Biochemist: The target is thioredoxin from Gammaproteobacteria, and the binder is a nanobody. Each chain is numbered sequentially as shown.
Target: MTHVTRSDIPVLVDFWAPWCGPCQTMAPAFVQAASMLEPRVRLAKVNTEDEQQLAAQFGIRSIPTLVLFKNGREVARQSGAMGASEIVRWALSRA
Starting nanobody: QVQLQESGGGLVQPGGSLRLSCAASGSSISIYSVGWYRQAPGKQREQVATIGSGGIIYYADSVKGRFTISRDNAKNTVYLQMNSLKPEDTAVYYCNASLYENGTQVDESWGQGTQVTVSS

Predicted complex (target, then binder):
Amino acid sequence: MTHVTRSDIPVLVDFWAPWCGPCQTMAPAFVQAASMLEPRVRLAKVNTEDEQQLAAQFGIRSIPTLVLFKNGREVARQSGAMGASEIVRWALSRA
Amino acid sequence: QVQLQESGGGLVQPGGSLRLSCAASGSSISIYSVGWYRQAPGKQREQVATIGSGGIIYYADSVKGRFTISRDNAKNTVYLQMNSLKPEDTAVYYCNASLYENGTQVDESWGQGTQVTVSS
């Protein structure tokens, strides 16, 4: 996640796991949000089963969790699944 | 292969509590994601709660604040503490252990299920 901390545009990160049903349900919404937000906001996904230390570093205790980074700093997070329009509105209001 | 055995189900009055246990054998549970699922008659099985191998947790909205999942790797067991039980919690509860490698499920086991009945 070096790119998250060094990005000159906001980065929206989806923390998820393959065993998480709502994470899987939200995946298409996150992709649709990406098409509406890029290039203004970069979108990334972190599989917390593969990146356990990274998830711990950002204090992820439940999933799905969206975290917005701006200038390398967390500026917002939201636990729970959201639809595509909700993701876009949430991200733009905090970017 | 990991084998799972659920226990702790039963009949309880609304507002009561039960603690389900999912005891594992054959392999250490510590590398598995472990979840509780439930199925009421005529309904599809639903995910209730899951604890990842790294300790990250998911709860269904219907149980959040009332149920707590925990793991005790030394006892090779995962627990579901169910408080403030409601009639709609009535179901057969199943334990699932899943092992993931590079985002792909490489092992999965289910328990046989334990009945939870919430009735006055």
Every effect we discuss rests on how a structure prediction model rates the interface; no structure or outcome here is measured. What binding outcome is expected for Ser33Phe/Tyr100Ser, in CDR1 and CDR3, relative to the starting design?

Structural biologist: Likely impaired, and by a large margin. In the starting design, Ser33 hydrogen-bonds to and packs against target Trp19, while Tyr100 lies on target Pro18 and Trp19. The mutant gets no dependable modelled placement, so its new contacts can't be read. One inference is that Ser100 is too small to replace tyrosine's aromatic surface. The starting design stays the working design.

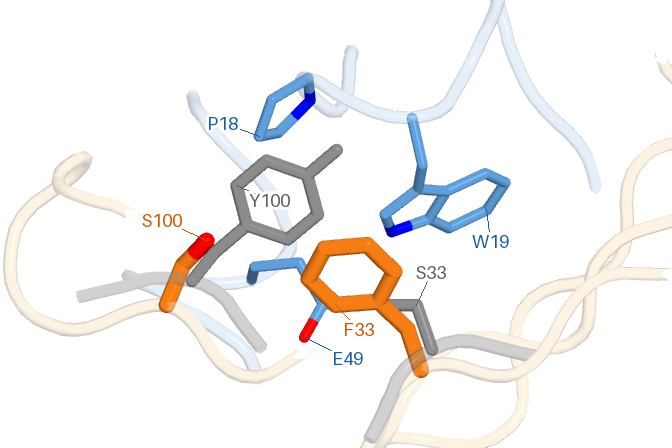
Close-up of Ser33Phe/Tyr100Ser, with old side chains gray, new ones orange and target Pro18, Trp19 and Glu49 blue. Throughout, dashed lines are the polar contacts of just the one model drawn; only those that persist from model to model count as bonds in the text.

Biochemist: Is it true that Gly52Pro/Gly54Pro, two mutations in CDR2, would leave binding unaffected?

Structural biologist: No, binding is predicted to drop sharply. Both glycines touch the target only lightly, Gly52 at Trp19 and Glu49, Gly54 at Glu49 and Gln52. The model can't place the mutant reliably. Since little contact was there to lose, the likelier problem is the loop itself: proline is far more rigid than glycine. The working design is unchanged.

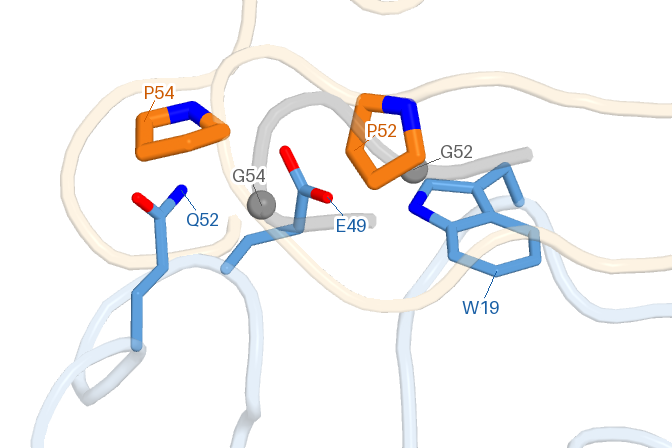
Close-up of Gly52Pro/Gly54Pro beside target Trp19, Glu49 and Gln52.

Biochemist: How would you describe the impact of Gly52Asn/Ile57Thr/Tyr58Trp, all in CDR2, on binding?

Structural biologist: Negative, most likely, and strongly so. Before the change, Ile57 pairs backbone to backbone with target Arg61 and Ile63, and Tyr58 packs on target Pro22. No trustworthy pose emerges for the mutant, so the contacts can't say which of the three mutations does the harm. None is kept.

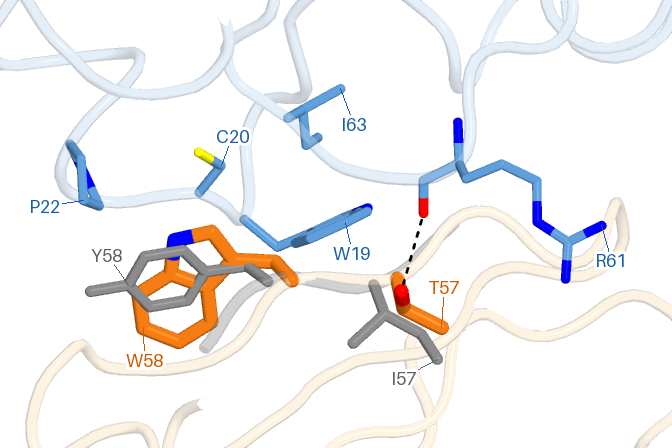
Close-up of Ile57Thr and Tyr58Trp near target Trp19, Cys20, Pro22, Arg61 and Ile63.

Biochemist: Is binding to thioredoxin diminished in the Tyr58Leu mutant, a single CDR2 mutation?

Structural biologist: No; it is predicted to be enhanced. Tyr58 rests on Pro22 alone, whereas Leu58 reaches Trp19, Cys20 and Pro22. A plausible reason is that a purely nonpolar side chain suits this largely nonpolar patch of the target. Leu58 is carried forward into the working design.

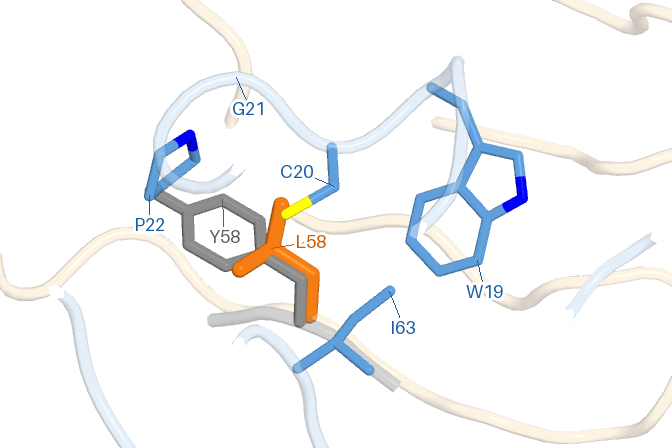
Close-up of Tyr58Leu with target Trp19, Cys20, Gly21, Pro22 and Ile63.

Biochemist: Would Ile57Leu/Leu58Glu, again in CDR2, be preferred over the working design?

Structural biologist: No, the working design is predicted to bind better. Leu57 keeps the backbone hydrogen bond with target Arg61. Glu58 still packs on Pro22 but gives up Trp19 and Cys20, and the bond from binder Gln47 to the backbone of target Gly21 disappears. A charged side chain probably fits poorly against those nonpolar neighbors, though the two mutations are not separated. Leu58 stays.

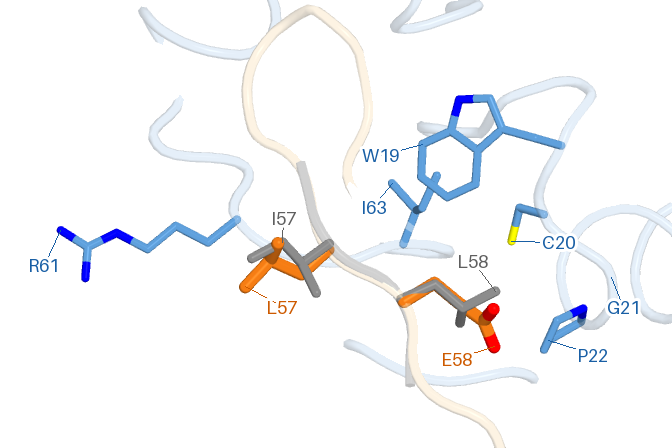
Close-up of Ile57Leu/Leu58Glu near target Trp19, Cys20, Gly21, Pro22, Arg61 and Ile63.

Biochemist: Does Ser33Phe/Tyr100Lys, in CDR1 and CDR3, enhance binding?

Structural biologist: No, it is predicted to reduce binding, by a large margin. Phe33 packs on target Trp19 and Glu49 but loses serine's hydrogen bonds to both. Lys100 only grazes Pro18, where Tyr100 had covered Pro18 and Trp19. Backbone bonds from binder Asn102 and Gly103 to target Asp50 also go. Lysine's lack of an aromatic ring may be part of the cost. The working design stands.

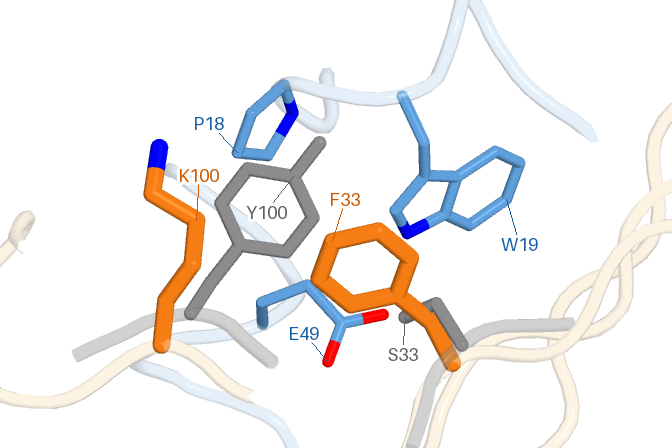
Close-up of Ser33Phe/Tyr100Lys with target Pro18, Trp19 and Glu49.

Biochemist: What is the expected outcome of Gly54Arg/Tyr100His/Gly103Val, one mutation in CDR2 and two in CDR3?

Structural biologist: Likely impaired relative to the working design, and heavily. Arg54 gains packing and a hydrogen bond at target Gln52, and His100 still covers Pro18 and Trp19. Val103, however, packs on target Trp16 in place of glycine's backbone bond to Asp50, and Ser33 and Ser53 lose hydrogen bonds to Glu49 and Gln52. The new contacts seem not to repay those losses, but no single mutation can be blamed. All three are dropped.

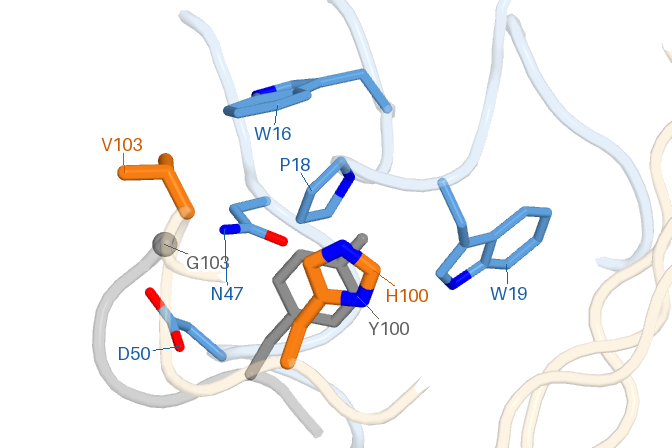
Close-up of Tyr100His and Gly103Val near target Trp16, Pro18, Trp19, Asn47 and Asp50.

Biochemist: Is it true that Gly54Tyr alone, in CDR2, would leave binding unaffected?

Structural biologist: No, binding is predicted to drop. Tyr54 packs on and hydrogen-bonds to target Gln52, which Gly54 hardly met. Meanwhile, Ser53 loses its backbone bond to Glu49, and Leu58 loses its packing on Trp19. The local gain appears to cost more nearby. Gly54 remains in the working design.

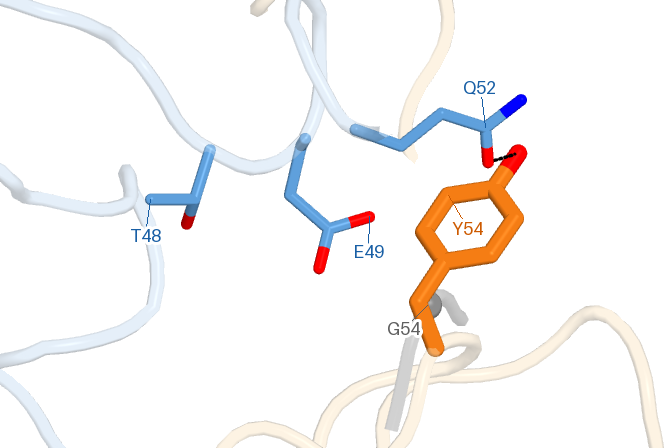
Close-up of Gly54Tyr with target Thr48, Glu49 and Gln52.

Biochemist: How would you describe the impact of Leu58Ala/Asn102His, in CDR2 and CDR3?

Structural biologist: Positive, most likely. Ala58 swaps leucine's contacts with Trp19, Cys20 and Pro22 for Cys20 and Ile63, and Ile57 regains its backbone pairing with Ile63. His102 keeps the backbone bond to Asp50 that Asn102 had. Yet Ser33's hydrogen bonds to Trp19 and Glu49 and Gly103's to Asp50 are lost, so the contacts don't really explain the gain, nor show which mutation brings it. Both are carried forward.

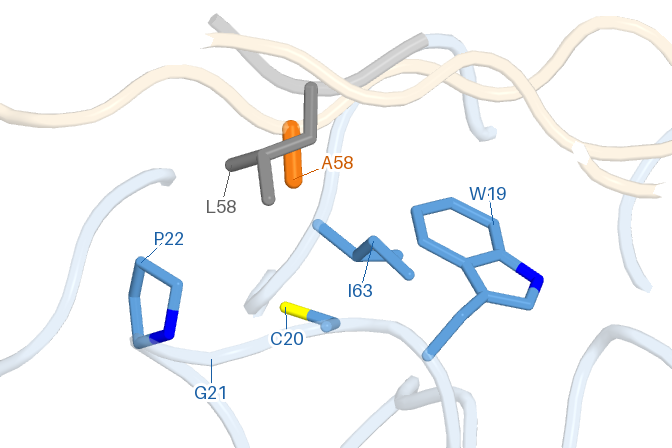
Close-up of Leu58Ala near target Trp19, Cys20, Gly21, Pro22 and Ile63.

Biochemist: Is binding diminished in the Ser33Tyr/Ser53Pro mutant, in CDR1 and CDR2?

Structural biologist: Yes, predicted to be strongly diminished. Tyr33 adds packing and a hydrogen bond at target Glu49 to the existing contact with Trp19. Pro53 has no lasting contact, whereas Ser53 hydrogen-bonds to Glu49 and Gln52. Elsewhere, Ile56 leaves Ile60, Tyr100 leaves Pro18, and His102 loses Asp50. Proline's rigidity may have disturbed the loop, but the pair can't be untangled. Neither mutation is kept.

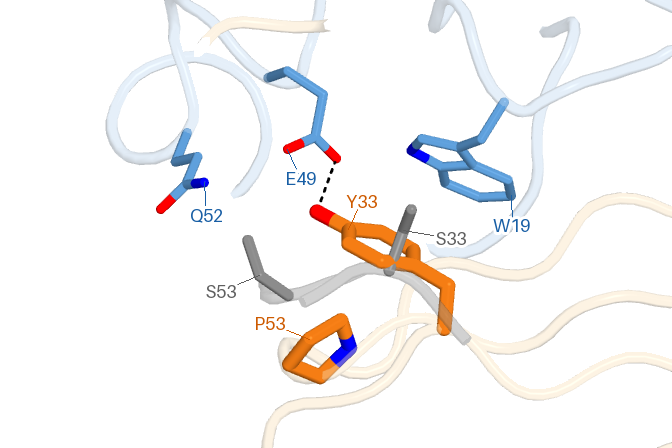
Close-up of Ser33Tyr/Ser53Pro with target Trp19, Glu49 and Gln52.

Biochemist: Would Ser33Ala/Gly54Tyr/Ile56Met, spanning CDR1 and CDR2, be preferred over the working design?

Structural biologist: No, the working design is predicted to bind better. Ala33 still packs on Trp19, Tyr54 gains Gln52, and Met56 touches more of the target than Ile56, adding Trp19 and Arg61. Against that, Ser53's side-chain bonds to Glu49 and Gln52 and His102's backbone bond to Asp50 vanish. Lost polar contacts may outweigh the added packing. The working design stays put.

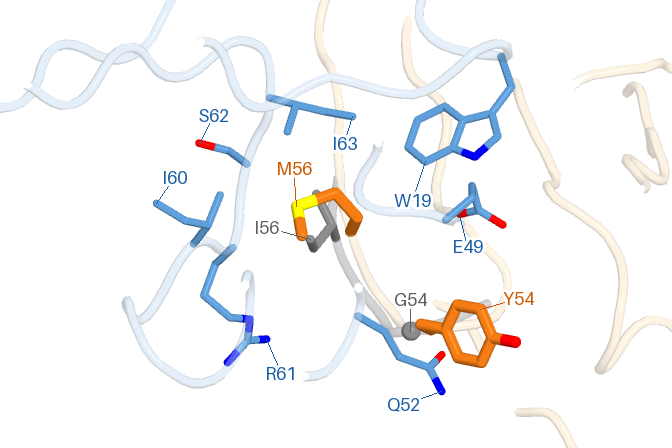
Close-up of Gly54Tyr and Ile56Met near target Trp19, Glu49, Gln52, Ile60, Arg61, Ser62 and Ile63.

Biochemist: Does Ser33Val/Ile57Thr/Ala58Phe, in CDR1 and CDR2, enhance binding?

Structural biologist: No, it is predicted to reduce binding severely. Val33 packs on Trp19 and Glu49, and Thr57 keeps the backbone pairing while adding a side-chain bond to the backbone of Arg61. Phe58 trades Cys20 and Ile63 for Trp19 and Pro22, and Gln47 loses Gly21 while His102 loses Asp50. Phenylalanine may simply be too bulky where alanine sits, though three mutations arrive together. None is retained.

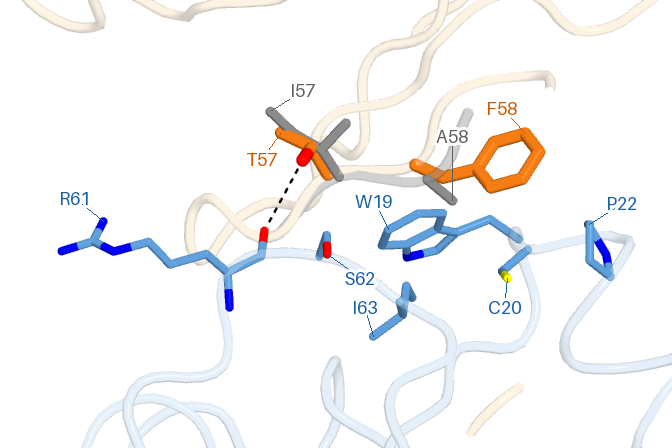
Close-up of Ile57Thr and Ala58Phe with target Trp19, Cys20, Pro22, Arg61, Ser62 and Ile63.

Biochemist: What is expected of Ser53Arg/Gly54Tyr/Tyr100Trp, two mutations in CDR2 and one in CDR3?

Structural biologist: Likely improved relative to the working design. Arg53 only brushes Glu49, giving up serine's hydrogen bonds to Glu49 and Gln52. Tyr54 packs on those same two residues, and Trp100 holds tyrosine's place on Pro18 and Trp19. Tryptophan's larger aromatic surface may help there, but the credit belongs to the trio; Gly54Tyr alone was predicted to hurt an earlier working design. All three are carried forward.

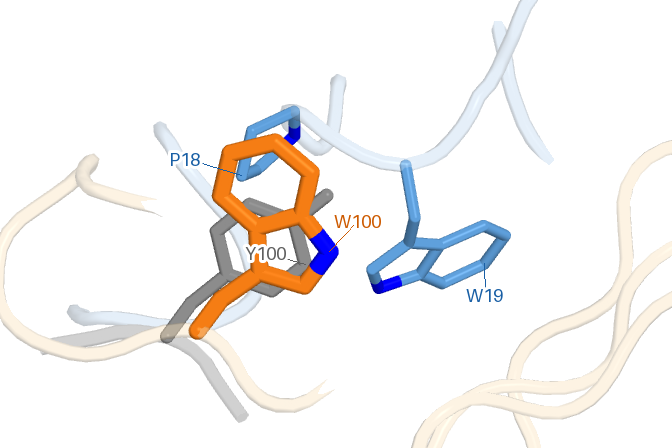
Close-up of Tyr100Trp against target Pro18 and Trp19.

Biochemist: Is it true that Gly52Pro/Trp100Pro, in CDR2 and CDR3, would leave binding unaffected?

Structural biologist: No, binding is predicted to fall steeply. Trp100 packs on Pro18 and Trp19, and Gly52 makes only faint contact with Trp19 and Glu49. The mutant has no reliable modelled pose. Proline removes the aromatic ring at 100, a likely part of the loss, but Gly52Pro may contribute too. The working design holds.

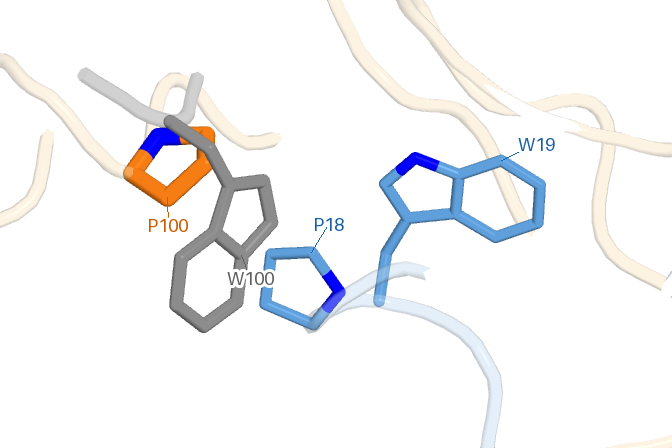
Close-up of Gly52Pro/Trp100Pro at position 100, laid onto the earlier design's pose, with target Pro18 and Trp19.

Biochemist: How would you describe the impact of Gly52Tyr/Tyr54Asn, both in CDR2?

Structural biologist: Negative, most likely, and by a wide margin. Tyr54 packs on Glu49 and Gln52, and the smaller, non-aromatic Asn54 would offer less surface. Position 52 goes from no side chain to a bulky one. Without a dependable pose, the shares can't be divided. Gly52 and Tyr54 both stay.

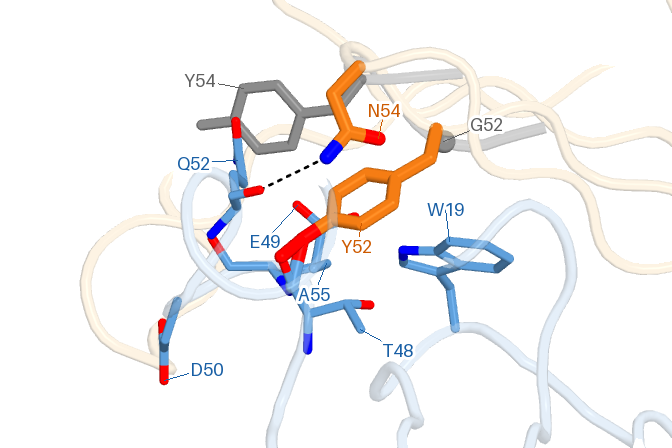
Close-up of Gly52Tyr/Tyr54Asn near target Trp19, Thr48, Glu49, Asp50, Gln52 and Ala55.

Biochemist: Is binding diminished in the Tyr54Phe/Gly55Leu mutant, also in CDR2?

Structural biologist: No, it is predicted to be undiminished, about level with the working design. Phe54 packs on Glu49 and Gln52 just as Tyr54 does, and Leu55, like Gly55, barely meets Arg61. The unchanged contacts fit the unchanged result, suggesting that tyrosine's hydroxyl matters little here. With no gain, the pair isn't adopted.

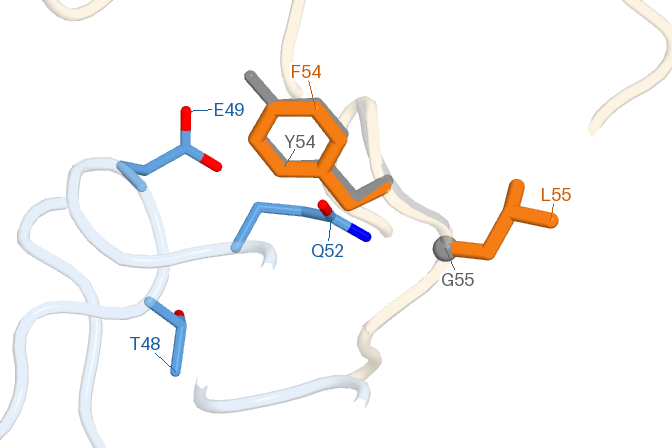
Close-up of Tyr54Phe/Gly55Leu with target Thr48, Glu49 and Gln52.

Biochemist: Which design is the overall best?

Structural biologist: The one carrying Ser53Arg, Gly54Tyr, Tyr58Ala, Tyr100Trp and Asn102His, predicted to bind far better than the starting design.
Final design: QVQLQESGGGLVQPGGSLRLSCAASGSSISIYSVGWYRQAPGKQREQVATIGRYGIIAYADSVKGRFTISRDNAKNTVYLQMNSLKPEDTAVYYCNASLWEHGTQVDESWGQGTQVTVSS

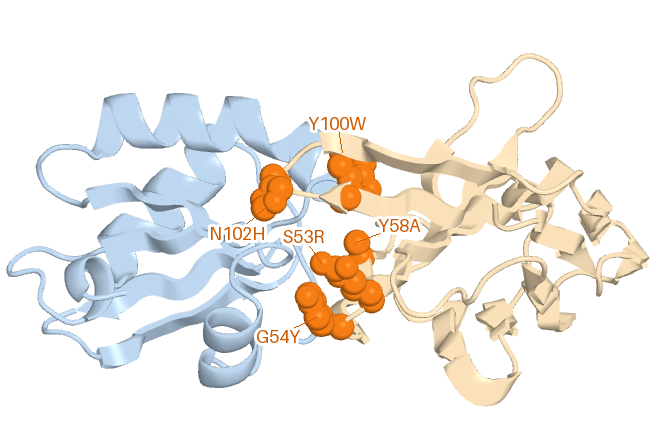
The whole final complex, target pale blue and nanobody pale orange, with side chains that differ from the start as orange spheres.

Biochemist: So what does this target want from a binder?

Structural biologist: The predictions favor a broad aromatic at 100, over Pro18 and Trp19; tryptophan appears in the best design, while serine, lysine, histidine and proline appear only in losing combinations. At 58, they favor a compact nonpolar side chain near Cys20 and Ile63: leucine helps alone, alanine alongside Asn102His, and glutamate, phenylalanine and tryptophan all sit in weaker mutants.

At 54, an aromatic over Glu49 and Gln52 works with Arg53 and Trp100 present, but not in the earlier settings. Keep Ser33 by Trp19, since every replacement sits in a losing combination, and keep Gly52, where proline, asparagine and tyrosine all accompany large predicted losses.

Ile56 supplies nonpolar packing on Thr48, Ser62 and Ile63, and Ile57 pairs through its backbone with Arg61 and Ile63; their replacements appear only in weaker combinations. Gln47, bonding to the backbone of Trp19 and Gly21, and Thr50, packing on Trp19, are never varied, so retaining them is the cautious choice. Above all, avoid proline in these loops and charge at 58, and don't count contacts alone: several mutants gain some and are still predicted to bind worse.